Biochemist: A phenylalanine sits on a strand amid the acidic residues of this site, on a bacterial cysteine-rich CPCC domain-containing protein.

The target is: MKYTCPCCGYKTLEEEPPGTFDICSICFWEDDNVQFDDPDYEGGANEESLRQYQKAFLMRHVNQKLPDNNERDPNWIPLFEK

The starting antibody Fv is: VH: QVQLVQSGAEVKKPGSSVKVSCKASGGSISNKMVSWVRQAPGQGLEWMGGILALIGTTNYAQKFQGRVTITADESTSTAYMELSSLRSEDTAVYYCARGPNEKNPGRALGVWGQGTMVTVSS VL: QSVLTQPPSVSGAPGQRVTISCTGGNSNIVYMFYVHWYQQLPGAAPKLLIYGNDQRASGVPDRFSGSQSGTSASLAITGLQADDEADYYCQSSDSNYRYLFFGGGTQLTVL

Predicted structure:
């Protein structure tokens, strides 16, 4: 069973986030629980915050289909802009 | 459950190299850091380096920088550690390890290989 | 030279409580936010006991506990048993979780 990446919404993680320190195979977000709990926290496993990283990822893929070999969680939604 | 199985014991001459393998079964080696840790007889644990294969990052402890190379092969779920220019002080048990099959805040090492004894005879 | 300092040895009688300390000396290198503990029985690979300061690994009895405050962490073992005689290591990392650091180890003797 795979679990939803907090950053991109694809089911890529082997354990349930947050705090697995797994790396998502699609967006390469590292599941750091401090950055999950504070989406604006820069540093830790990832230099960018979760909100920054997600925004950059979604902008790169706004008009592209992502790989079909992973299932996207239908209940996942992106973080709200501040 | 993920298990890590390492290659067998080796006896090496000074100045040569050794390459130890670490095969994961029941999971991937690329989505978590795989670390190499050694222990000389009667001594403590010494972290040598680790690899985050998915993002292409390898980090080495300063003591081993320039002598150690850590790689991973996703197709065989196998990590490798190669230590060159061997000396008698490199006689040790070499372990591979990665995070546990659970939440792991702070990147603990929950799954360990059985260890590989490398003896460097003078 | 370890960046995490542990006492070289501790001892206790069966049934007693012992603690093992782990202190980070240079906060620019070691990040003491999360500390992990390992037990190593003679001739065996290390075994994770405590992760994330205070979370017990699967199968670890509740007489093992961990705590962390500031630059120090502690492993406590209550109800000491002969089978607890082992080496114990703390471990932490840098703040980006790329470099791991072990303490020098503590030999526990049960008298």
């Amino acid at each position: 069973m795979k679990y939803t990446c907090p950053c991109c919404g694809y089911k890529t993680l082997e354990e349930e986030p947050p705090g697995t320190f797994d790396i998502c195979s699609i967006c390469f977000w590292e599941d750091d629980n401090v950055q999950f709990d504070d989406p604006d926290y820069e540093g830790g496993a990832n230099e960018e915050s979760l909100r920054q990283y997600q925004k950059a990822f979604l902008m790169r893929h706004v008009n592209q289909k992502l790989p079909d070999n992973n299932e996207r969680d239908p209940n996942w939604i992106p973080l709200f802009e501040k | 459950q993920v298990q890590l199985v390492q290659s067998g014991a080796e006896v090496k001459k000074p100045g040569s190299s050794v390459k130890v393998s670490c095969k994961a079964s029941g999971g991937s080696i690329s989505n978590k850091m795989v670390s190499w840790v050694r222990q000389a007889p009667g001594q403590g644990l010494e972290w040598m380096g680790g690899i985050l294969a998915l993002i292409g990052t390898t980090n080495y402890a300063q003591k081993f920088q320039g002598r150690v190379t850590i790689t991973a092969d996703e197709s065989t779920s196998t990590a490798y550690m190669e230590l060159s220019s061997l000396r008698s002080e490199d006689t040790a048990v070499y372990y591979c390890a990665r995070g546990p099959n659970e939440k792991n805040p702070g990147r603990a090492l929950g799954v360990w290989g059985q260890g590989t004894m490398v003896t460097v005879s003078s | 030279q370890s960046v995490l300092t542990q006492p070289p040895s501790v001892s206790g009688a069966p049934g007693q409580r012992v603690t093992i300390s782990c202190t980070g000396g240079n906060s620019n290198i070691v990040y003491m936010f999360y500390v992990h503990w390992y037990q190593q029985l003679p001739g065996a690979a290390p075994k994770l006991l405590i992760y994330g300061n205070d979370q017990r690994a699967s199968g670890v009895p509740d007489r093992f506990s961990g705590s962390q405050s500031g630059t120090s962490a502690s492993l406590a073992i209550t109800g000491l048993q002969a089978d607890d005689e082992a080496d114990y290591y703390c471990q932490s990392s840098d703040s980006n979780y790329r470099y791991l650091f072990f303490g020098g180890g503590t030999q526990l003797t049960v008298l």

Structural biologist: Every structure and outcome here is computed, not measured. Numbering runs sequentially along each chain. HC and LC mark the antibody's heavy and light chains; unprefixed residues, like that phenylalanine, F21, are the target's.

Biochemist: What does HC N31->T / LC Y97->R do?

Structural biologist: It ranks far worse than the start. Originally, HC N31 in CDR-H1 makes a backbone hydrogen bond with I23, and LC Y97 in CDR-L3 rests against F21, G44 and A45. The candidate cannot be placed reliably, but arginine may be a poor substitute for that ring.

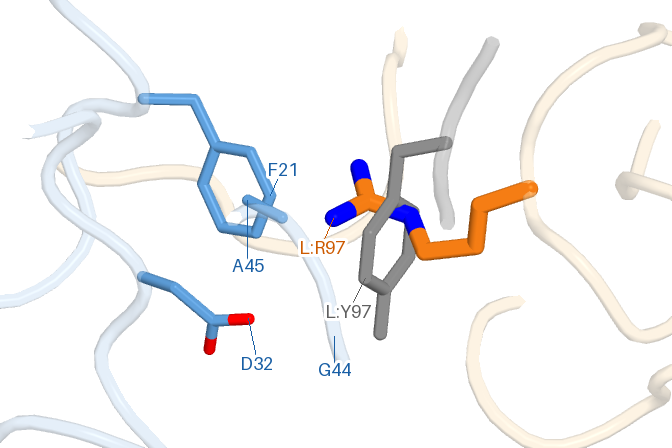
LC Y97->R overlaid on the earlier pose near F21, G44 and A45, with the old side chain gray, the new orange and the target blue. Each close-up shows one of several predicted models, with close polar atoms joined by dashes; the text counts only contacts that most of the models share.

Biochemist: And HC P100->D / HC N104->S, in CDR-H3?

Structural biologist: That is predicted to bind much more weakly. HC P100 grazes E15, and HC N104 bonds backbone to backbone with G19. The new arrangement is uncertain, though an aspartate near E15 could be repelled.

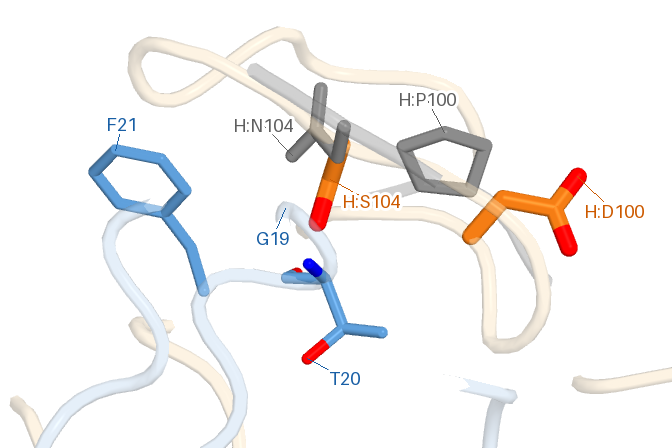
HC P100->D / HC N104->S on the earlier pose, with G19, T20 and F21.

Biochemist: How about LC N96->P / LC R98->K?

Structural biologist: It scores far below the start. LC N96 hydrogen-bonds to the G44 backbone, and LC R98 forms a salt bridge with E30. No dependable pose emerges; proline's inability to donate a hydrogen bond or lysine's shorter reach might matter.

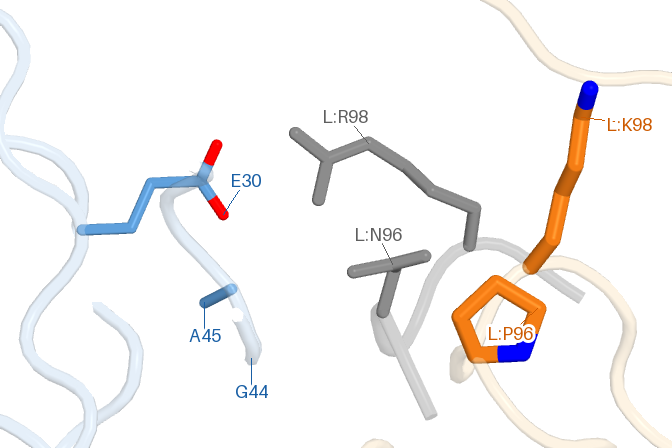
LC N96->P / LC R98->K on the earlier pose, with E30 and G44.

Biochemist: What about HC G106->R / LC N96->Q?

Structural biologist: The pair is expected to reduce affinity sharply. HC G106 lies at the edge of F21, where arginine may fit badly, and the longer glutamine could misplace the bond to G44. Without a trustworthy structure, both are guesses.

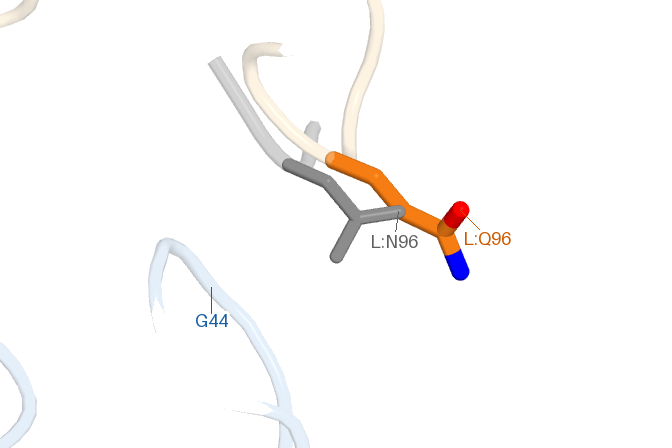
LC N96->Q on the earlier pose, beside G44.

Biochemist: How does HC K103->V / LC S95->F fare?

Structural biologist: It ranks worse. HC K103's hydrogen bond to the P18 backbone gives way to valine packing against G19. LC S95 only brushes G44, whereas phenylalanine meets Y41 and G43, and HC N31 gains a bond to D22. Perhaps losing a positive charge near an acidic loop outweighs those gains.

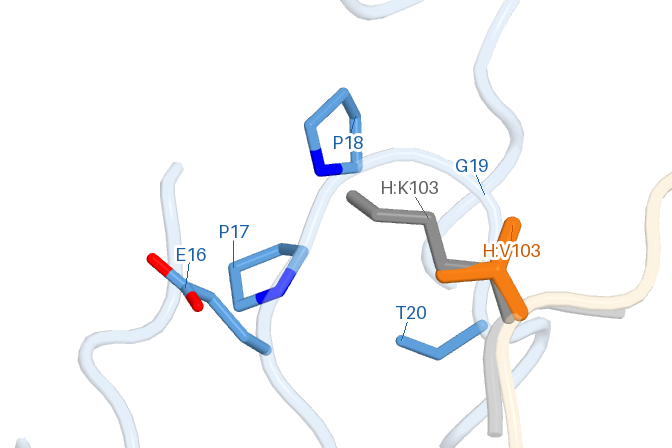
HC K103->V beside E16, P18 and G19.

Biochemist: And HC N101->H / LC Y34->L?

Structural biologist: Together they are predicted to be very harmful. HC N101 skims E15, while LC Y34 in CDR-L1 makes a hydrogen bond to N33 that leucine's side chain cannot. The candidate's placement is too uncertain to show a cause.

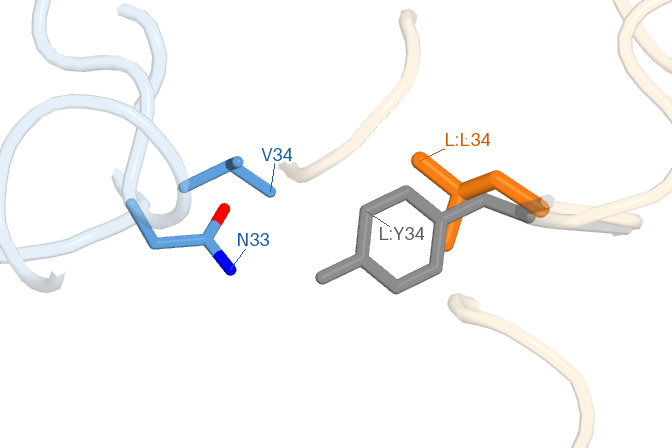
LC Y34->L on the earlier pose, near N33 and V34.

Biochemist: What happens with LC F33->M / LC Y97->N?

Structural biologist: Predicted binding is much weaker. Two rings go, one lying against V34 and the other against F21, G44 and A45. There is no reliable pose, but a small polar asparagine seems unlikely to cover the tyrosine's patch.

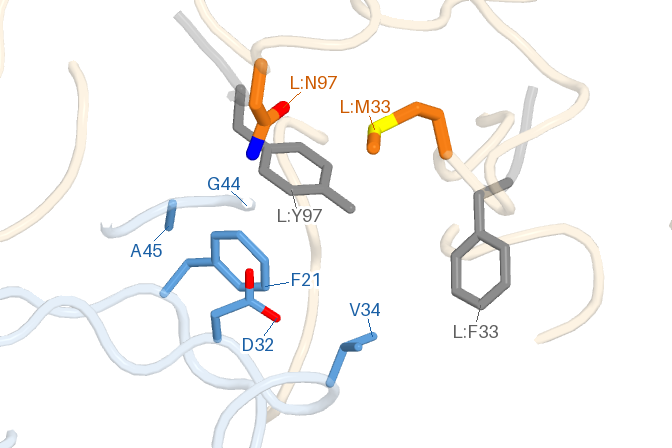
LC F33->M / LC Y97->N on the earlier pose, with F21, V34, G44 and A45.

Biochemist: And with HC I55->F / LC Y97->F?

Structural biologist: It scores far below the start, which is still the working design. HC I55 in CDR-H2 leans on F28, where a ring might crowd, and LC Y97 loses only its hydroxyl. With the complex unresolved, either change could be responsible.

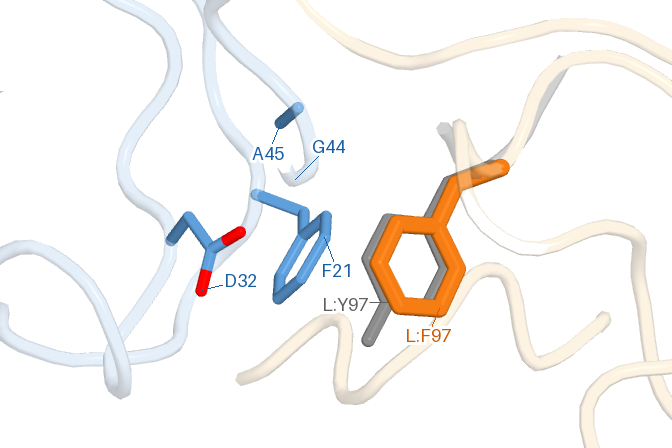
LC Y97->F on the earlier pose, with F21, D32, G44 and A45.

Biochemist: What about HC I55->K / LC F33->P?

Structural biologist: This is predicted to bind more tightly and becomes the working design. Where isoleucine meets F28, lysine lies along I23 and E30 and forms a salt bridge with E30, while LC R98 loses its own. Proline gives up the V34 contact. Lysine's greasy stem and charged tip plausibly suit this mixed surface, though neither change appears alone.

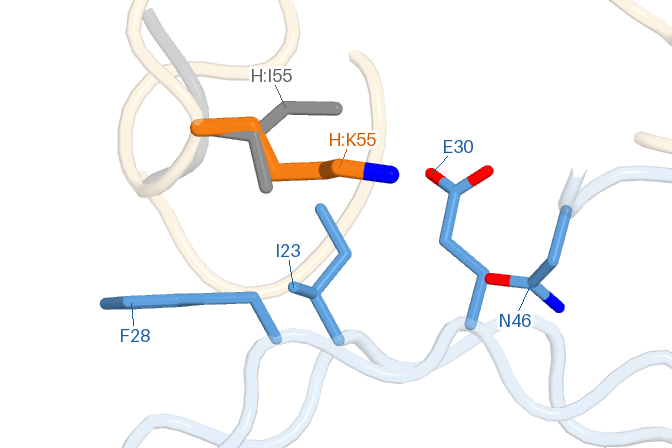
HC I55->K among I23, F28 and E30.

Biochemist: How does HC N104->I / LC Y34->R compare?

Structural biologist: It ranks better, and both changes carry forward. The hydrogen bonds to G19 and N33 disappear, leaving isoleucine brushing G19 and T20, and arginine brushing N33 and V34. These contacts do not explain the gain.

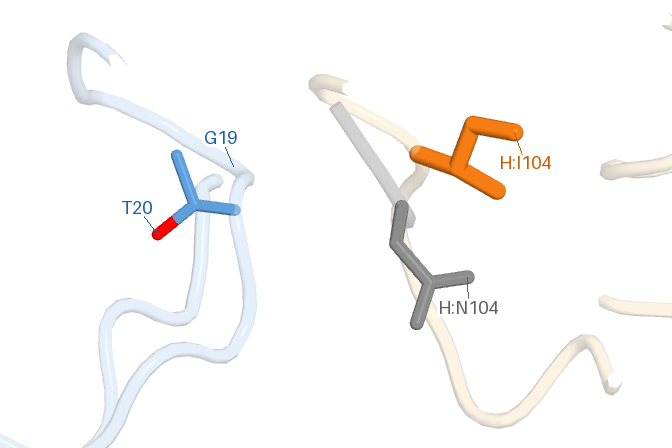
HC N104->I beside G19 and T20.

Biochemist: And HC P100->A / HC N101->D?

Structural biologist: That is expected to reduce affinity greatly. Both original residues graze E15; alanine loses touch, while aspartate stays close. HC K32 loses its salt bridge to E15, and HC K55 its packing against E30. Repulsion between the aspartate and E15 is a plausible contributor.

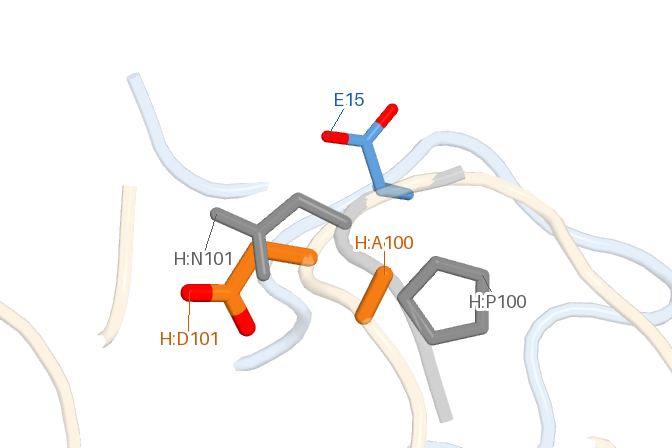
HC P100->A / HC N101->D near E15.

Biochemist: What does HC G106->Y / LC R34->Y do?

Structural biologist: It scores above the working design and replaces it. Glycine hardly reaches F21, but HC Y106 packs against F21 and N33 and hydrogen-bonds to N33, while HC P105 gains contact with G19. The restored LC Y34 only skims V34. The heavy-chain ring may fill unused space, although the reversion could also contribute.

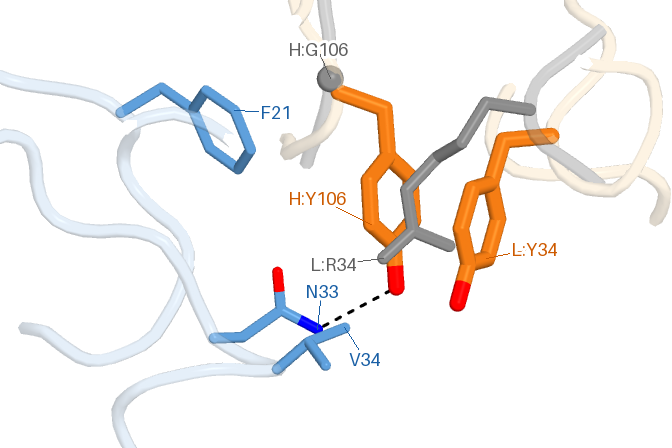
HC G106->Y / LC R34->Y with F21, N33 and V34.

Biochemist: How about HC P105->T / LC S95->Q?

Structural biologist: It is predicted to bind more weakly. Proline's packing against G19 and F21 is traded for hydrogen bonds to the G19 and T20 backbone, and HC I104 gains contacts with G19 and N33. Glutamine, like serine, stays marginal near G44. The new bonds may not repay the lost nonpolar contact.

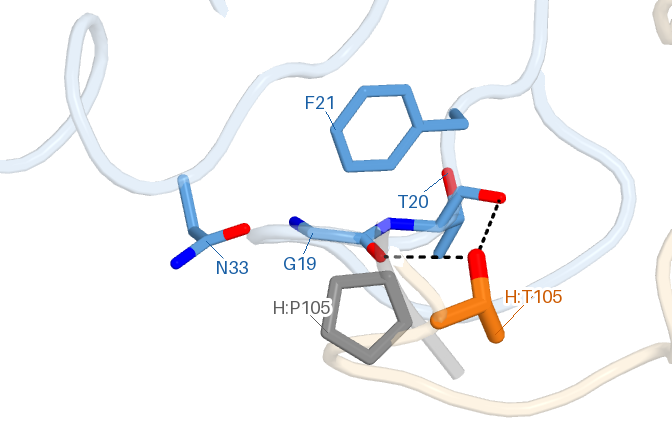
HC P105->T near G19, T20 and F21.

Biochemist: And HC K32->N / HC P100->F?

Structural biologist: This candidate ranks far worse. HC K32 forms salt bridges with E15 and D22; asparagine hydrogen-bonds to D22 and the T20 and F21 backbone, but has no charge. Phenylalanine finds no stable contact, and HC K103 slips off P18. Neutral bonds probably cannot replace those salt bridges.

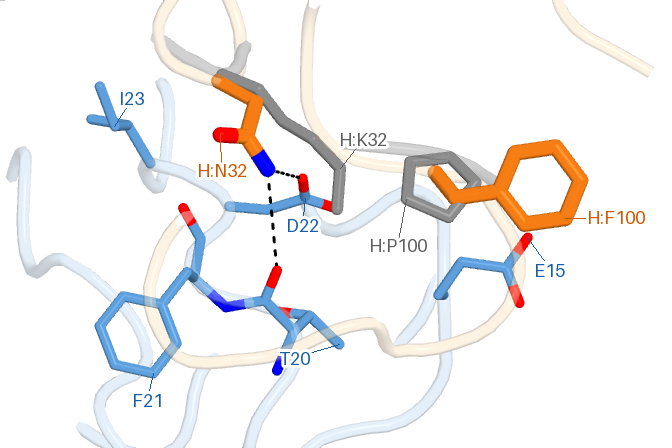
HC K32->N / HC P100->F with E15, T20, F21 and D22.

Biochemist: What happens with HC L52->R / LC Y34->R?

Structural biologist: The pair is predicted to be very harmful. HC R52 keeps leucine's contact with I23 and adds a salt bridge to E30, while LC R34 loses touch with V34. Elsewhere, HC K32 loses its bridge to D22, and LC N96 and LC Y97 lose their hold on G44. Another cation at E30 may shift the whole interface.

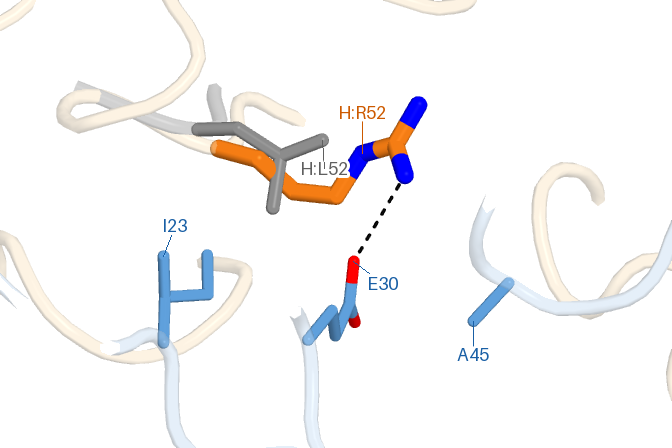
HC L52->R near I23, E30 and A45.

Biochemist: What about HC N31->H / HC K32->Q?

Structural biologist: It scores far below the working design. Histidine keeps the backbone bond to I23 and adds contact with E14. Glutamine hydrogen-bonds to D22 and the T20 backbone, but the salt bridges vanish, again suggesting that lysine's charge matters.

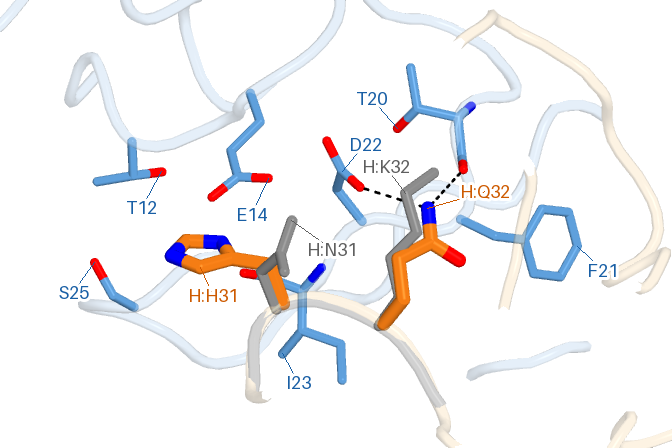
HC N31->H / HC K32->Q with E14, T20, D22 and I23.

Biochemist: Which design is best overall?

Structural biologist: The one carrying HC I55->K / HC N104->I / HC G106->Y / LC F33->P. It ranks far better than the start, and its interface is predicted with confidence.

Its sequence is: VH: QVQLVQSGAEVKKPGSSVKVSCKASGGSISNKMVSWVRQAPGQGLEWMGGILALKGTTNYAQKFQGRVTITADESTSTAYMELSSLRSEDTAVYYCARGPNEKIPYRALGVWGQGTMVTVSS VL: QSVLTQPPSVSGAPGQRVTISCTGGNSNIVYMPYVHWYQQLPGAAPKLLIYGNDQRASGVPDRFSGSQSGTSASLAITGLQADDEADYYCQSSDSNYRYLFFGGGTQLTVL

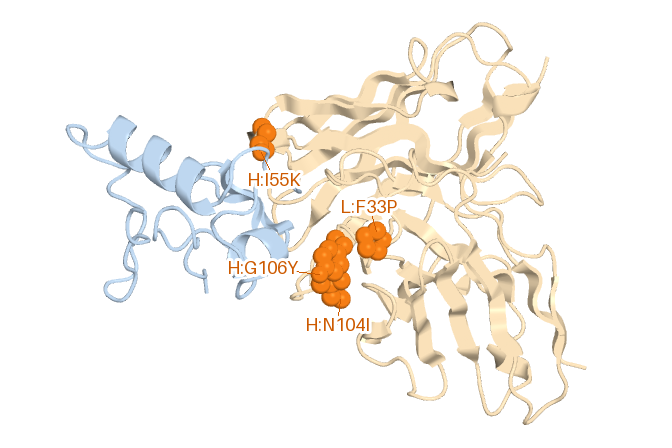
The final complex, with the target pale blue, the binder pale orange and side chains that differ from the start as orange spheres.

Biochemist: So what does this target want from a binder?

Structural biologist: The changes come in pairs, so single-position lessons are inferences. The predictions favor positive side chains facing the acids: HC K32 at E15 and D22, and HC K55 and HC R107 at E30. They favor rings around F21, from HC P105, LC Y97 and HC Y106, which also bonds to N33. HC L52 and HC L54 give I23 nonpolar cover, while HC N31 and LC N96 hold the backbone at I23 and G44.

They disfavor candidates that neutralize HC K32, put aspartate near E15, replace LC N96 or LC Y97, or bring another arginine to E30 from HC position 52.